Interviewer: The target is a MIP18 family-like domain-containing protein from Paenibacillaceae.

Its sequence is: MNLEDRILTALEEVLDPEVGVNIVDLGLVYEVSADENGKVKIEMTLTIPECPLADEIVEQVKKTVSQLPGVKEVDVRLVWEPRWTPARMNDRAREEIRARMSAVE

The starting nanobody, numbered sequentially along its chain, is: QVQLVESGGGLVQAGGSLRLSCAASGFSVSEVGMAWFRRAPGKEREFVAAISASGGSTYYTDSVKGRFTISRDHAKNTVSLQMNSLRPEDTAVYYCARSLSEGGTIFEELYPIWGQGTRVTVSA

Modelled complex:
């Protein structure tokens, strides 16, 4: 597995607090790149603009990725284009949400 | 049994105030995100406000910022929406909703539990 794939796998442990599903399955991570010097750039978005928990999510992303072997520097950039909608979720996110909604009823 | 029951709706003149209440049973309003949505006549339901479980962070749609305040009362297990400086365009049925998680989102399809709604009419 290359470093970018390891980063994406690690980001599956970062949950979005508004939806309660990890940010990768929600489709919030738009881009991950790593150079040969261990400098990582992550472009991501949030489910709402001006999210009051944005700083906490960004710090958790930085912390999670910085712990990986081979990572020297992490730059996380919040972007709002293209806008996130629930259509960006993958099948695992949709199944998890469906299951949790059924369990509440 | 998880339930939400809204109250406090009514008829009010423009410029007036109204306080909506949402009584929760079967769970604690302090452990999950809670939100208010509204549906105006002939329109789709839209997000109004949310309050998170963690730290009580709040978020409002632009059209109500500075006029509406969402809050919760752990002892009574209720969430409230204080609505000030009401305008005719605030006329709607207001719904309380419970999130799957600590926070709230603007997308109604991600909320599993809803109240029946309370009607607010703001006359010119």
């Amino acid at each position: 597995m290359n470093l970018e794939d390891r980063i994406l796998t690690a980001l599956e442990e970062v949950l979005d607090p508004e939806v309660g599903v990890n940010i990768v399955d929600l489709g919030l991570v738009y881009e991950v790149s790593a150079d040969e010097n261990g400098k990582v750039k992550i472009e991501m978005t949030l489910t709402i603009p001006e999210c009051p928990l944005a700083d906490e999510i960004v710090e958790q992303v930085k912390k999670t990725v910085s712990q990986l072997p081979g990572v020297k520097e992490v730059d996380v950039r919040l972007v709002w284009e293209p806008r996130w909608t629930p259509a960006r979720m993958n099948d695992r996110a949709r199944e998890e949400i469906r299951a949790r909604m059924s369990a509440v009823e | 049994q998880v339930q939400l029951v809204e109250s406090g709706g009514g008829l009010v003149q423009a410029g007036g105030s109204l306080r909506l209440s949402c009584a929760a049973s079967g769970f604690s309003v302090s452990e999950v995100g809670m939100a208010w949505f509204r549906r105006a006549p002939g329109k789709e339901r839209e997000f109004v406000a949310a309050i998170s479980a963690s730290g009580g962070s709040t978020y409002y749609t632009d059209s109500v910022k500075g006029r509406f305040t969402i809050s919760r009362d752990h002892a009574k297990n209720t969430v409230s929406l204080q609505m000030n400086s009401l305008r005719p365009e605030d006329t709607a049925v207001y719904y309380c909703a419970r999130s799957l998680s600590e926070g709230g989102t603007i997308f109604e399809e991600l909320y599993p539990i809803w109240g029946q709604g309370t009607r607010v009419t703001v006359s010119a």

All structures and binding outcomes here are computed predictions, with none checked by experiment.

The first trial changes the binder's Phe107 to Thr, in CDR3. What happens?

Designer: Predicted affinity decreases. Phe107 rests against the target's Trp84, Thr85 and Pro86, and with threonine there is no reliable model of the complex. A short side chain probably cannot cover the surface that the ring does. The starting sequence remains the working design.

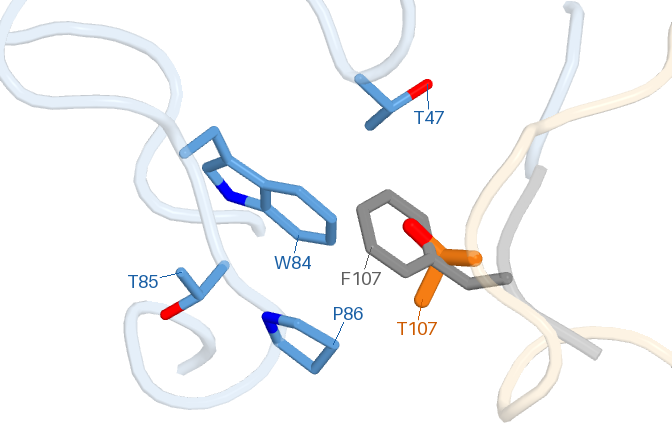
Binder Phe107 to Thr, with the old side chain in gray, the new one in orange, and target Thr47, Trp84, Thr85 and Pro86 in blue. Each close-up shows one of several predicted models, with close polar atoms joined by dashes; the discussion ignores those that don't recur across predictions.

Interviewer: What about Ser101 to Ile, also in CDR3?

Designer: That is a poorer predicted binder. Ser101 hydrogen-bonds to the backbone of target Pro17 and Glu18 and lies against Val19 in the same loop. The isoleucine variant cannot be placed with confidence. Its branched side chain has no hydroxyl and may be too bulky so near the target backbone, so serine stays.

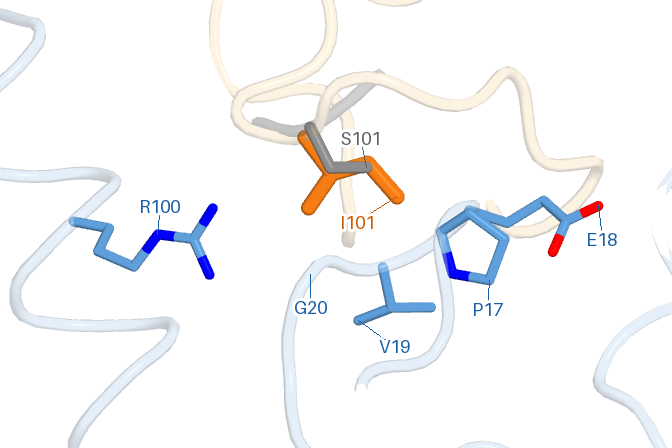
Binder Ser101 to Ile, overlaid on the earlier design's pose, near target Pro17, Glu18, Val19, Gly20 and Arg100.

Interviewer: And Ser101 to Met?

Designer: This mutation is also predicted to be harmful, and the binding arrangement is again uncertain. Methionine is unbranched and flexible, which suggests that branching alone is not the trouble. Both replacements are larger than serine and cannot reproduce its hydrogen bonding to the target loop. Serine is kept.

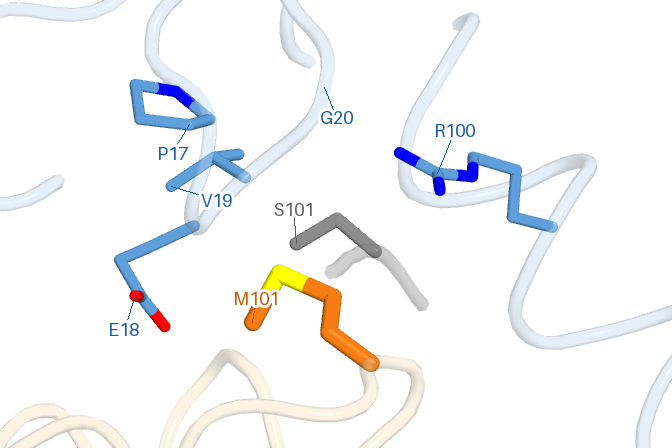
Binder Ser101 to Met beside target Pro17, Glu18, Val19, Gly20 and Arg100.

Interviewer: Next door in CDR3, how does Leu100 to Phe fare?

Designer: The modelled interaction gets stronger. Leucine contacts Ile97, Arg100 and Met101 on a target helix. Phenylalanine keeps that packing and also reaches target Val19, though the backbone hydrogen bond to Arg100 goes. The larger ring plausibly fills the hydrophobic space between helix and loop better.

Elsewhere, binder Ser52 and Tyr59 gain hydrogen bonds to target Glu18, and Tyr59 also leans on it. Binder Ser101 and Gly103 lose their hydrogen bonds to target Pro17, and binder Leu110 loses contact with target Ile97. Phe100 enters the working design.

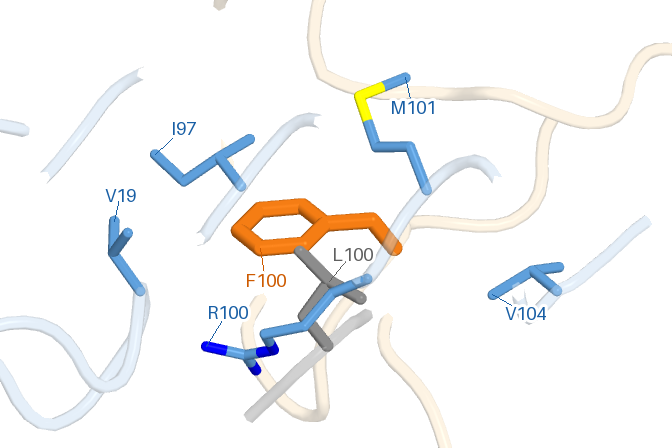
Binder Leu100 to Phe among target Val19, Ile97, Arg100, Met101 and Val104.

Interviewer: What does Phe107 to Tyr do?

Designer: Predicted affinity increases. The ring still sits against target Trp84 and Pro86, trades contact with Thr85 for Thr47, and now hydrogen-bonds to the target backbone at Thr47 and Trp84. Threonine at this binder position also offers a hydroxyl, so the benefit seems to need one carried on a long aromatic side chain. Tyr107 is carried forward.

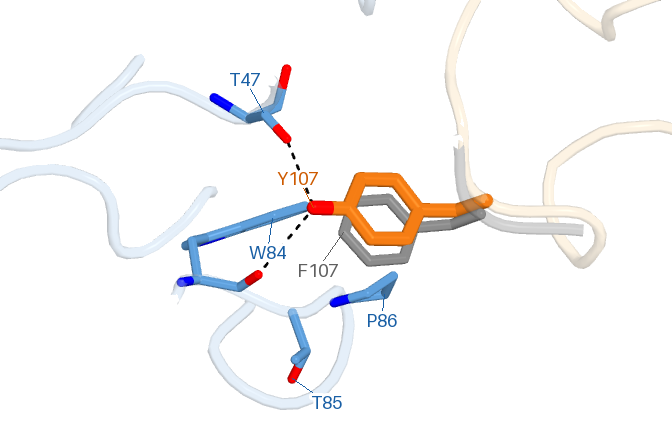
Binder Phe107 to Tyr with target Thr47, Trp84, Thr85 and Pro86.

Interviewer: Further along CDR3, what comes of Leu110 to Val?

Designer: It gives a much poorer predicted binder. In the working design's current model, Leu110 touches target Ile97, whereas the valine variant has no dependable placement on the target. Valine is shorter and branches closer to the backbone, so it may fall short of the helix or alter the shape of CDR3. Leucine remains.

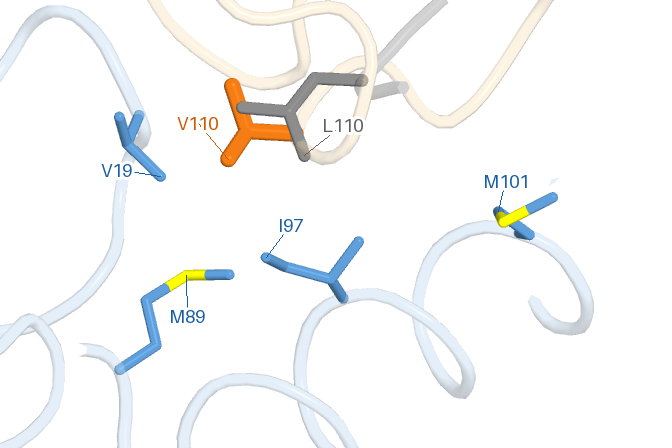
Binder Leu110 to Val near target Val19, Met89, Ile97 and Met101.

Interviewer: The next trial pairs Phe100 to Leu with Tyr111 to Met, both in CDR3. What is the result?

Designer: The modelled interaction gets far weaker. Leucine keeps contact with target Arg100 and Met101 but gives up Val19 and Ile97. Binder residue 111 only grazes Met101, as either tyrosine or methionine. Target Glu18 also loses its contacts with binder Ser52 and Tyr59, while gaining a hydrogen bond from the backbone of binder Gly103.

Losing the phenylalanine ring probably contributes, given the earlier trial at that position, but Met111 is not tested alone and may share responsibility. Neither mutation is kept.

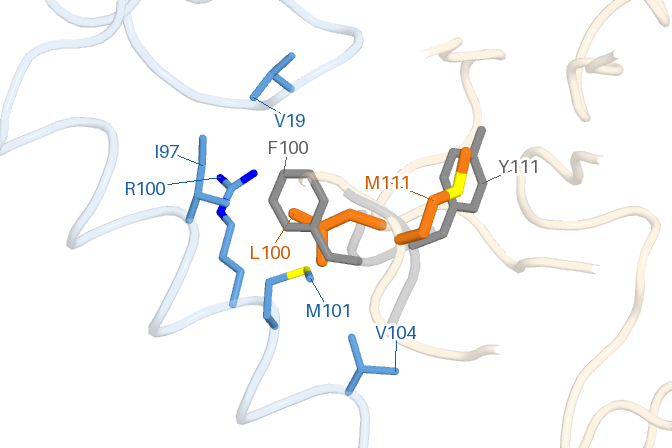
Binder Phe100 to Leu and Tyr111 to Met, with target Val19, Ile97, Arg100, Met101 and Val104.

Interviewer: How about Thr105 to Val, in the middle of CDR3?

Designer: Predicted affinity is about the same. Threonine only brushes target Ile48, while valine settles against target Glu18. Exchanging a hydroxyl for a methyl group leaves the size similar, and the new contact appears to add little. The working design keeps threonine.

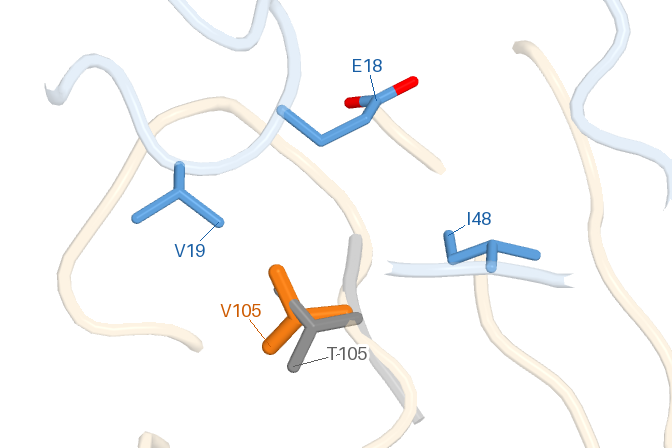
Binder Thr105 to Val beside target Glu18, Val19 and Ile48.

Interviewer: And Thr105 to Leu?

Designer: This one is predicted to be helpful. Leucine also replaces the faint contact with target Ile48 by lying against Glu18, whose side chain has a nonpolar stretch before its charged tip. Valine has the same partner, so the contacts alone do not explain the difference, though leucine's longer reach may give a closer fit. Leu105 joins the working design.

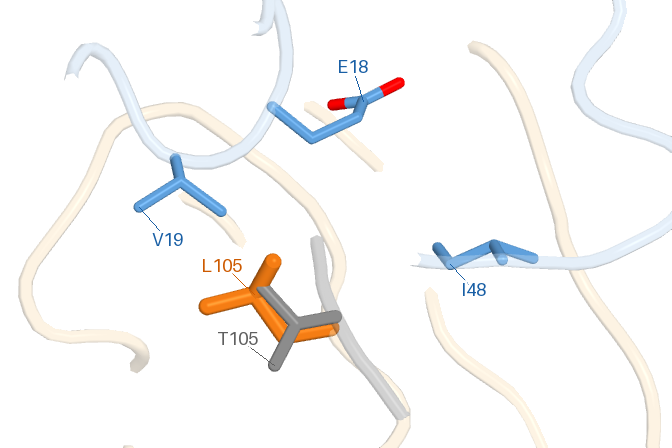
Binder Thr105 to Leu beside target Glu18, Val19 and Ile48.

Interviewer: Near the end of CDR3, what is the effect of Pro112 to Asn?

Designer: Predicted affinity decreases. Proline rests on Met101 and Val104 of the target helix. Asparagine stays against Met101 and hydrogen-bonds to its backbone, but loses Val104. Elsewhere, binder Leu110 picks up contact with target Ile97. These gains apparently do not make up for proline's nonpolar ring, which may also help hold the loop's shape. Proline stays.

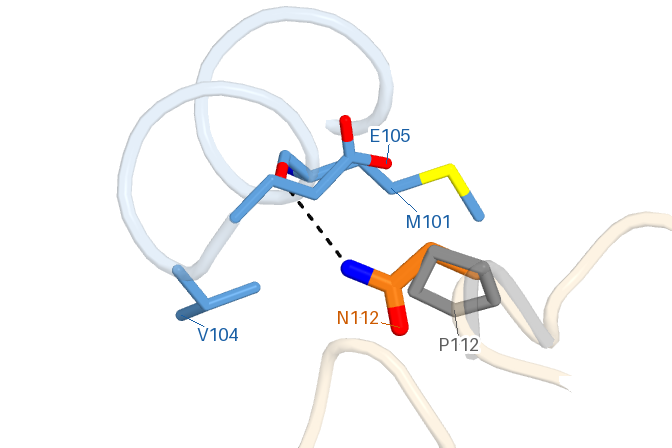
Binder Pro112 to Asn with target Met101, Val104 and Glu105.

Interviewer: What happens with Ser28 to Thr in CDR1, together with Gly104 to Leu in CDR3?

Designer: The pair makes a better predicted binder. Residue 28 has no consistent contact with the target before or after. Gly104 hardly meets target Glu18 and Ile48, but leucine nestles against both and against Pro52, and its backbone hydrogen-bonds to Glu18. Binder Tyr107 regains contact with target Thr85, while binder Ser52 and Tyr59 let go of Glu18.

The added packing makes Leu104 the likelier contributor, although no variant separates the mutations. Both are carried forward.

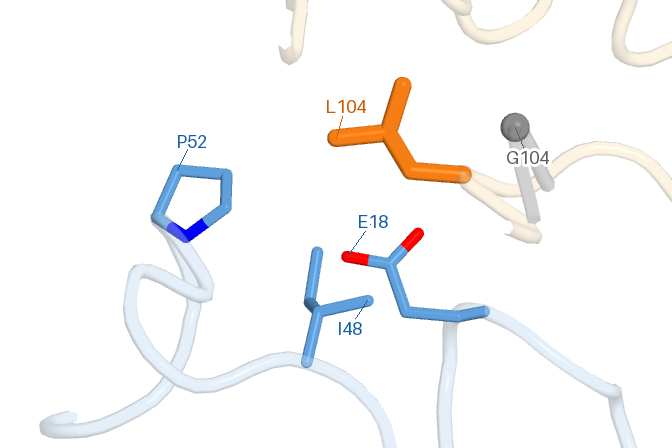
Binder Gly104 to Leu among target Glu18, Ile48 and Pro52.

Interviewer: How does Ile113 to Val, in CDR3, compare?

Designer: It is predicted to be harmless, with no clear benefit either. Isoleucine lies against Glu105, the target's last residue, while the shorter valine only skims target Val104. Chain ends are often mobile, so the lost contact may be worth little. The working design retains isoleucine.

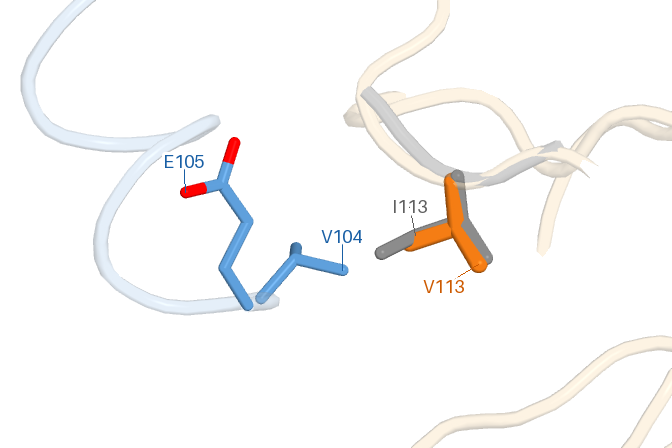
Binder Ile113 to Val near target Val104 and Glu105.

Interviewer: Back in the middle of that loop, what about Leu104 to Tyr?

Designer: Predicted affinity decreases sharply. Tyrosine meets the same target residues, Glu18, Ile48 and Pro52, and keeps the backbone hydrogen bond to Glu18. Binder Tyr107 even gains a hydrogen bond to the backbone of target Thr47. The contacts do not account for the drop, though a bigger, rigid ring with a polar tip may fit this space poorly. Leucine is kept.

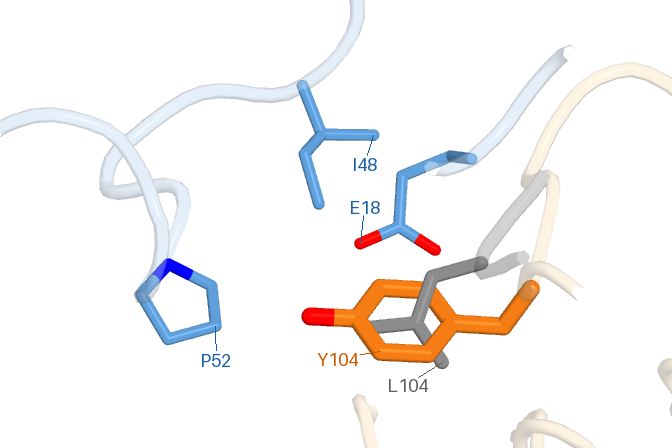
Binder Leu104 to Tyr among target Glu18, Ile48 and Pro52.

Interviewer: In CDR2, what does Tyr59 to Phe do?

Designer: The modelled interaction is essentially unchanged in strength. Tyrosine leans on target Ile48 and Pro49, and phenylalanine keeps only Pro49. Tyr59 no longer hydrogen-bonds to target Glu18 in the working design, which may be why removing its hydroxyl matters so little. Tyrosine remains.

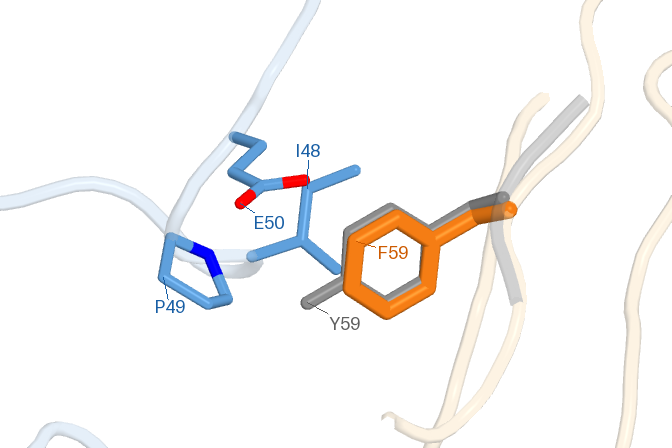
Binder Tyr59 to Phe beside target Ile48, Pro49 and Glu50.

Interviewer: And Gly103 to Lys, in CDR3?

Designer: That is predicted to be very harmful. Glycine makes only glancing contact with target Pro17 and Glu18. Lysine presses against Glu18 but forms no salt bridge, despite their opposite charges. Binder Ser101 loses its hydrogen bond to the Glu18 backbone, and binder Leu104 loses its packing against target Glu18 and Pro52, although binder Tyr107 gains packing and a hydrogen bond at target Thr47. The long side chain seems to push its neighbours out of place, so glycine stays.

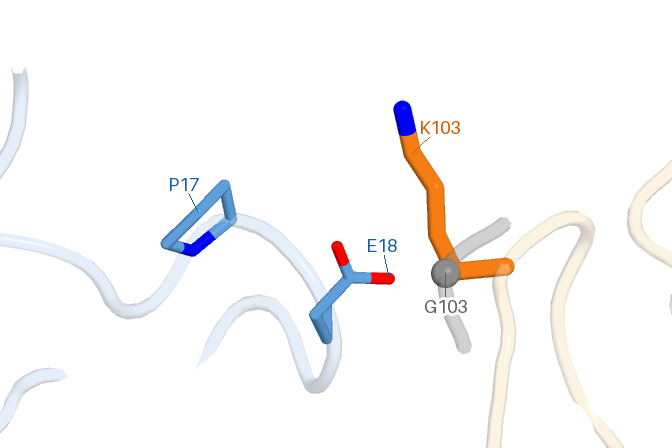
Binder Gly103 to Lys beside target Pro17 and Glu18.

Interviewer: What comes of combining Ser57 to Thr in CDR2 with Ser101 to Asp in CDR3?

Designer: The modelled interaction gets weaker. Thr57 settles onto target Pro52, which serine scarcely reaches. Asp101 forms a salt bridge with target Arg100 but gives up serine's hydrogen bond to the backbone of target Glu18. Binder Leu105 also comes away from Glu18, while binder Tyr107 gains a hydrogen bond to the backbone of target Thr47.

Like isoleucine and methionine, aspartate is larger than serine and lacks its hydroxyl donor, so it is a plausible cause, though Thr57 cannot be ruled out. Neither mutation is adopted.

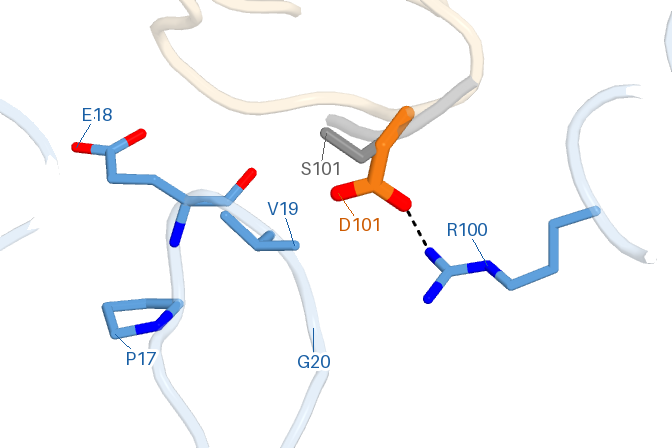
Binder Ser101 to Asp near target Pro17, Glu18, Val19, Gly20 and Arg100.

Interviewer: Which design comes out best overall?

Designer: It is the one carrying Ser28 to Thr, Leu100 to Phe, Gly104 to Leu, Thr105 to Leu and Phe107 to Tyr. It is a far better predicted binder than the start, and its interface is modelled with confidence.

Its sequence is: QVQLVESGGGLVQAGGSLRLSCAASGFTVSEVGMAWFRRAPGKEREFVAAISASGGSTYYTDSVKGRFTISRDHAKNTVSLQMNSLRPEDTAVYYCARSFSEGLLIYEELYPIWGQGTRVTVSA

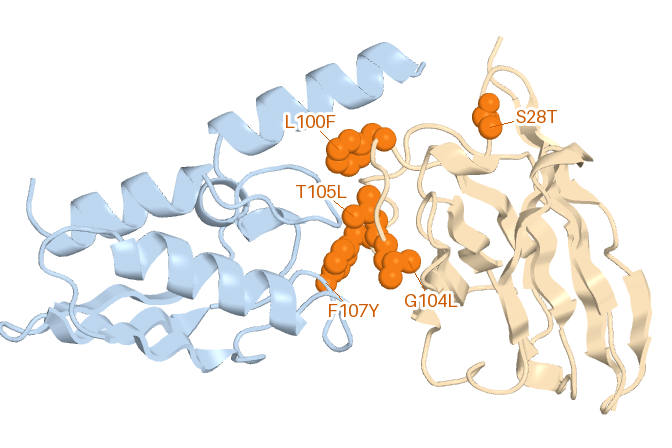
The whole final complex, with the target in pale blue, the binder in pale orange and the side chains that differ from the start as orange spheres.

Interviewer: So what does this target want from a binder?

Designer: The predictions favor an interface carried mainly by CDR3, with two aromatic anchors. Binder Phe100 covers Ile97, Arg100 and Met101 on the target helix, and binder Tyr107 lies along target Trp84, Thr85 and Pro86, hydrogen-bonding to the backbone. Between them, leucines suit binder positions 104 and 105, together covering target Glu18, Val19, Ile48 and Pro52. Next to the target's Glu18 loop, small residues do best: serine at binder position 101 and glycine at 103. Binder Leu110 and Pro112 are also worth keeping, although only the proline has steady target contacts in the final model.

That model also has binder Ile106 against target Ile48 and a salt bridge from the binder's framework Lys65 to target Glu50, but no trial tests their importance. Binder positions 59 and 113 tolerate the conservative changes tried.

In the binder, the predictions argue against a short side chain at 107 or 110, added bulk at 101 or 103, tyrosine at 104 and asparagine at 112. A new hydrogen bond or salt bridge does not guarantee higher predicted affinity, especially when existing contacts are lost along with it.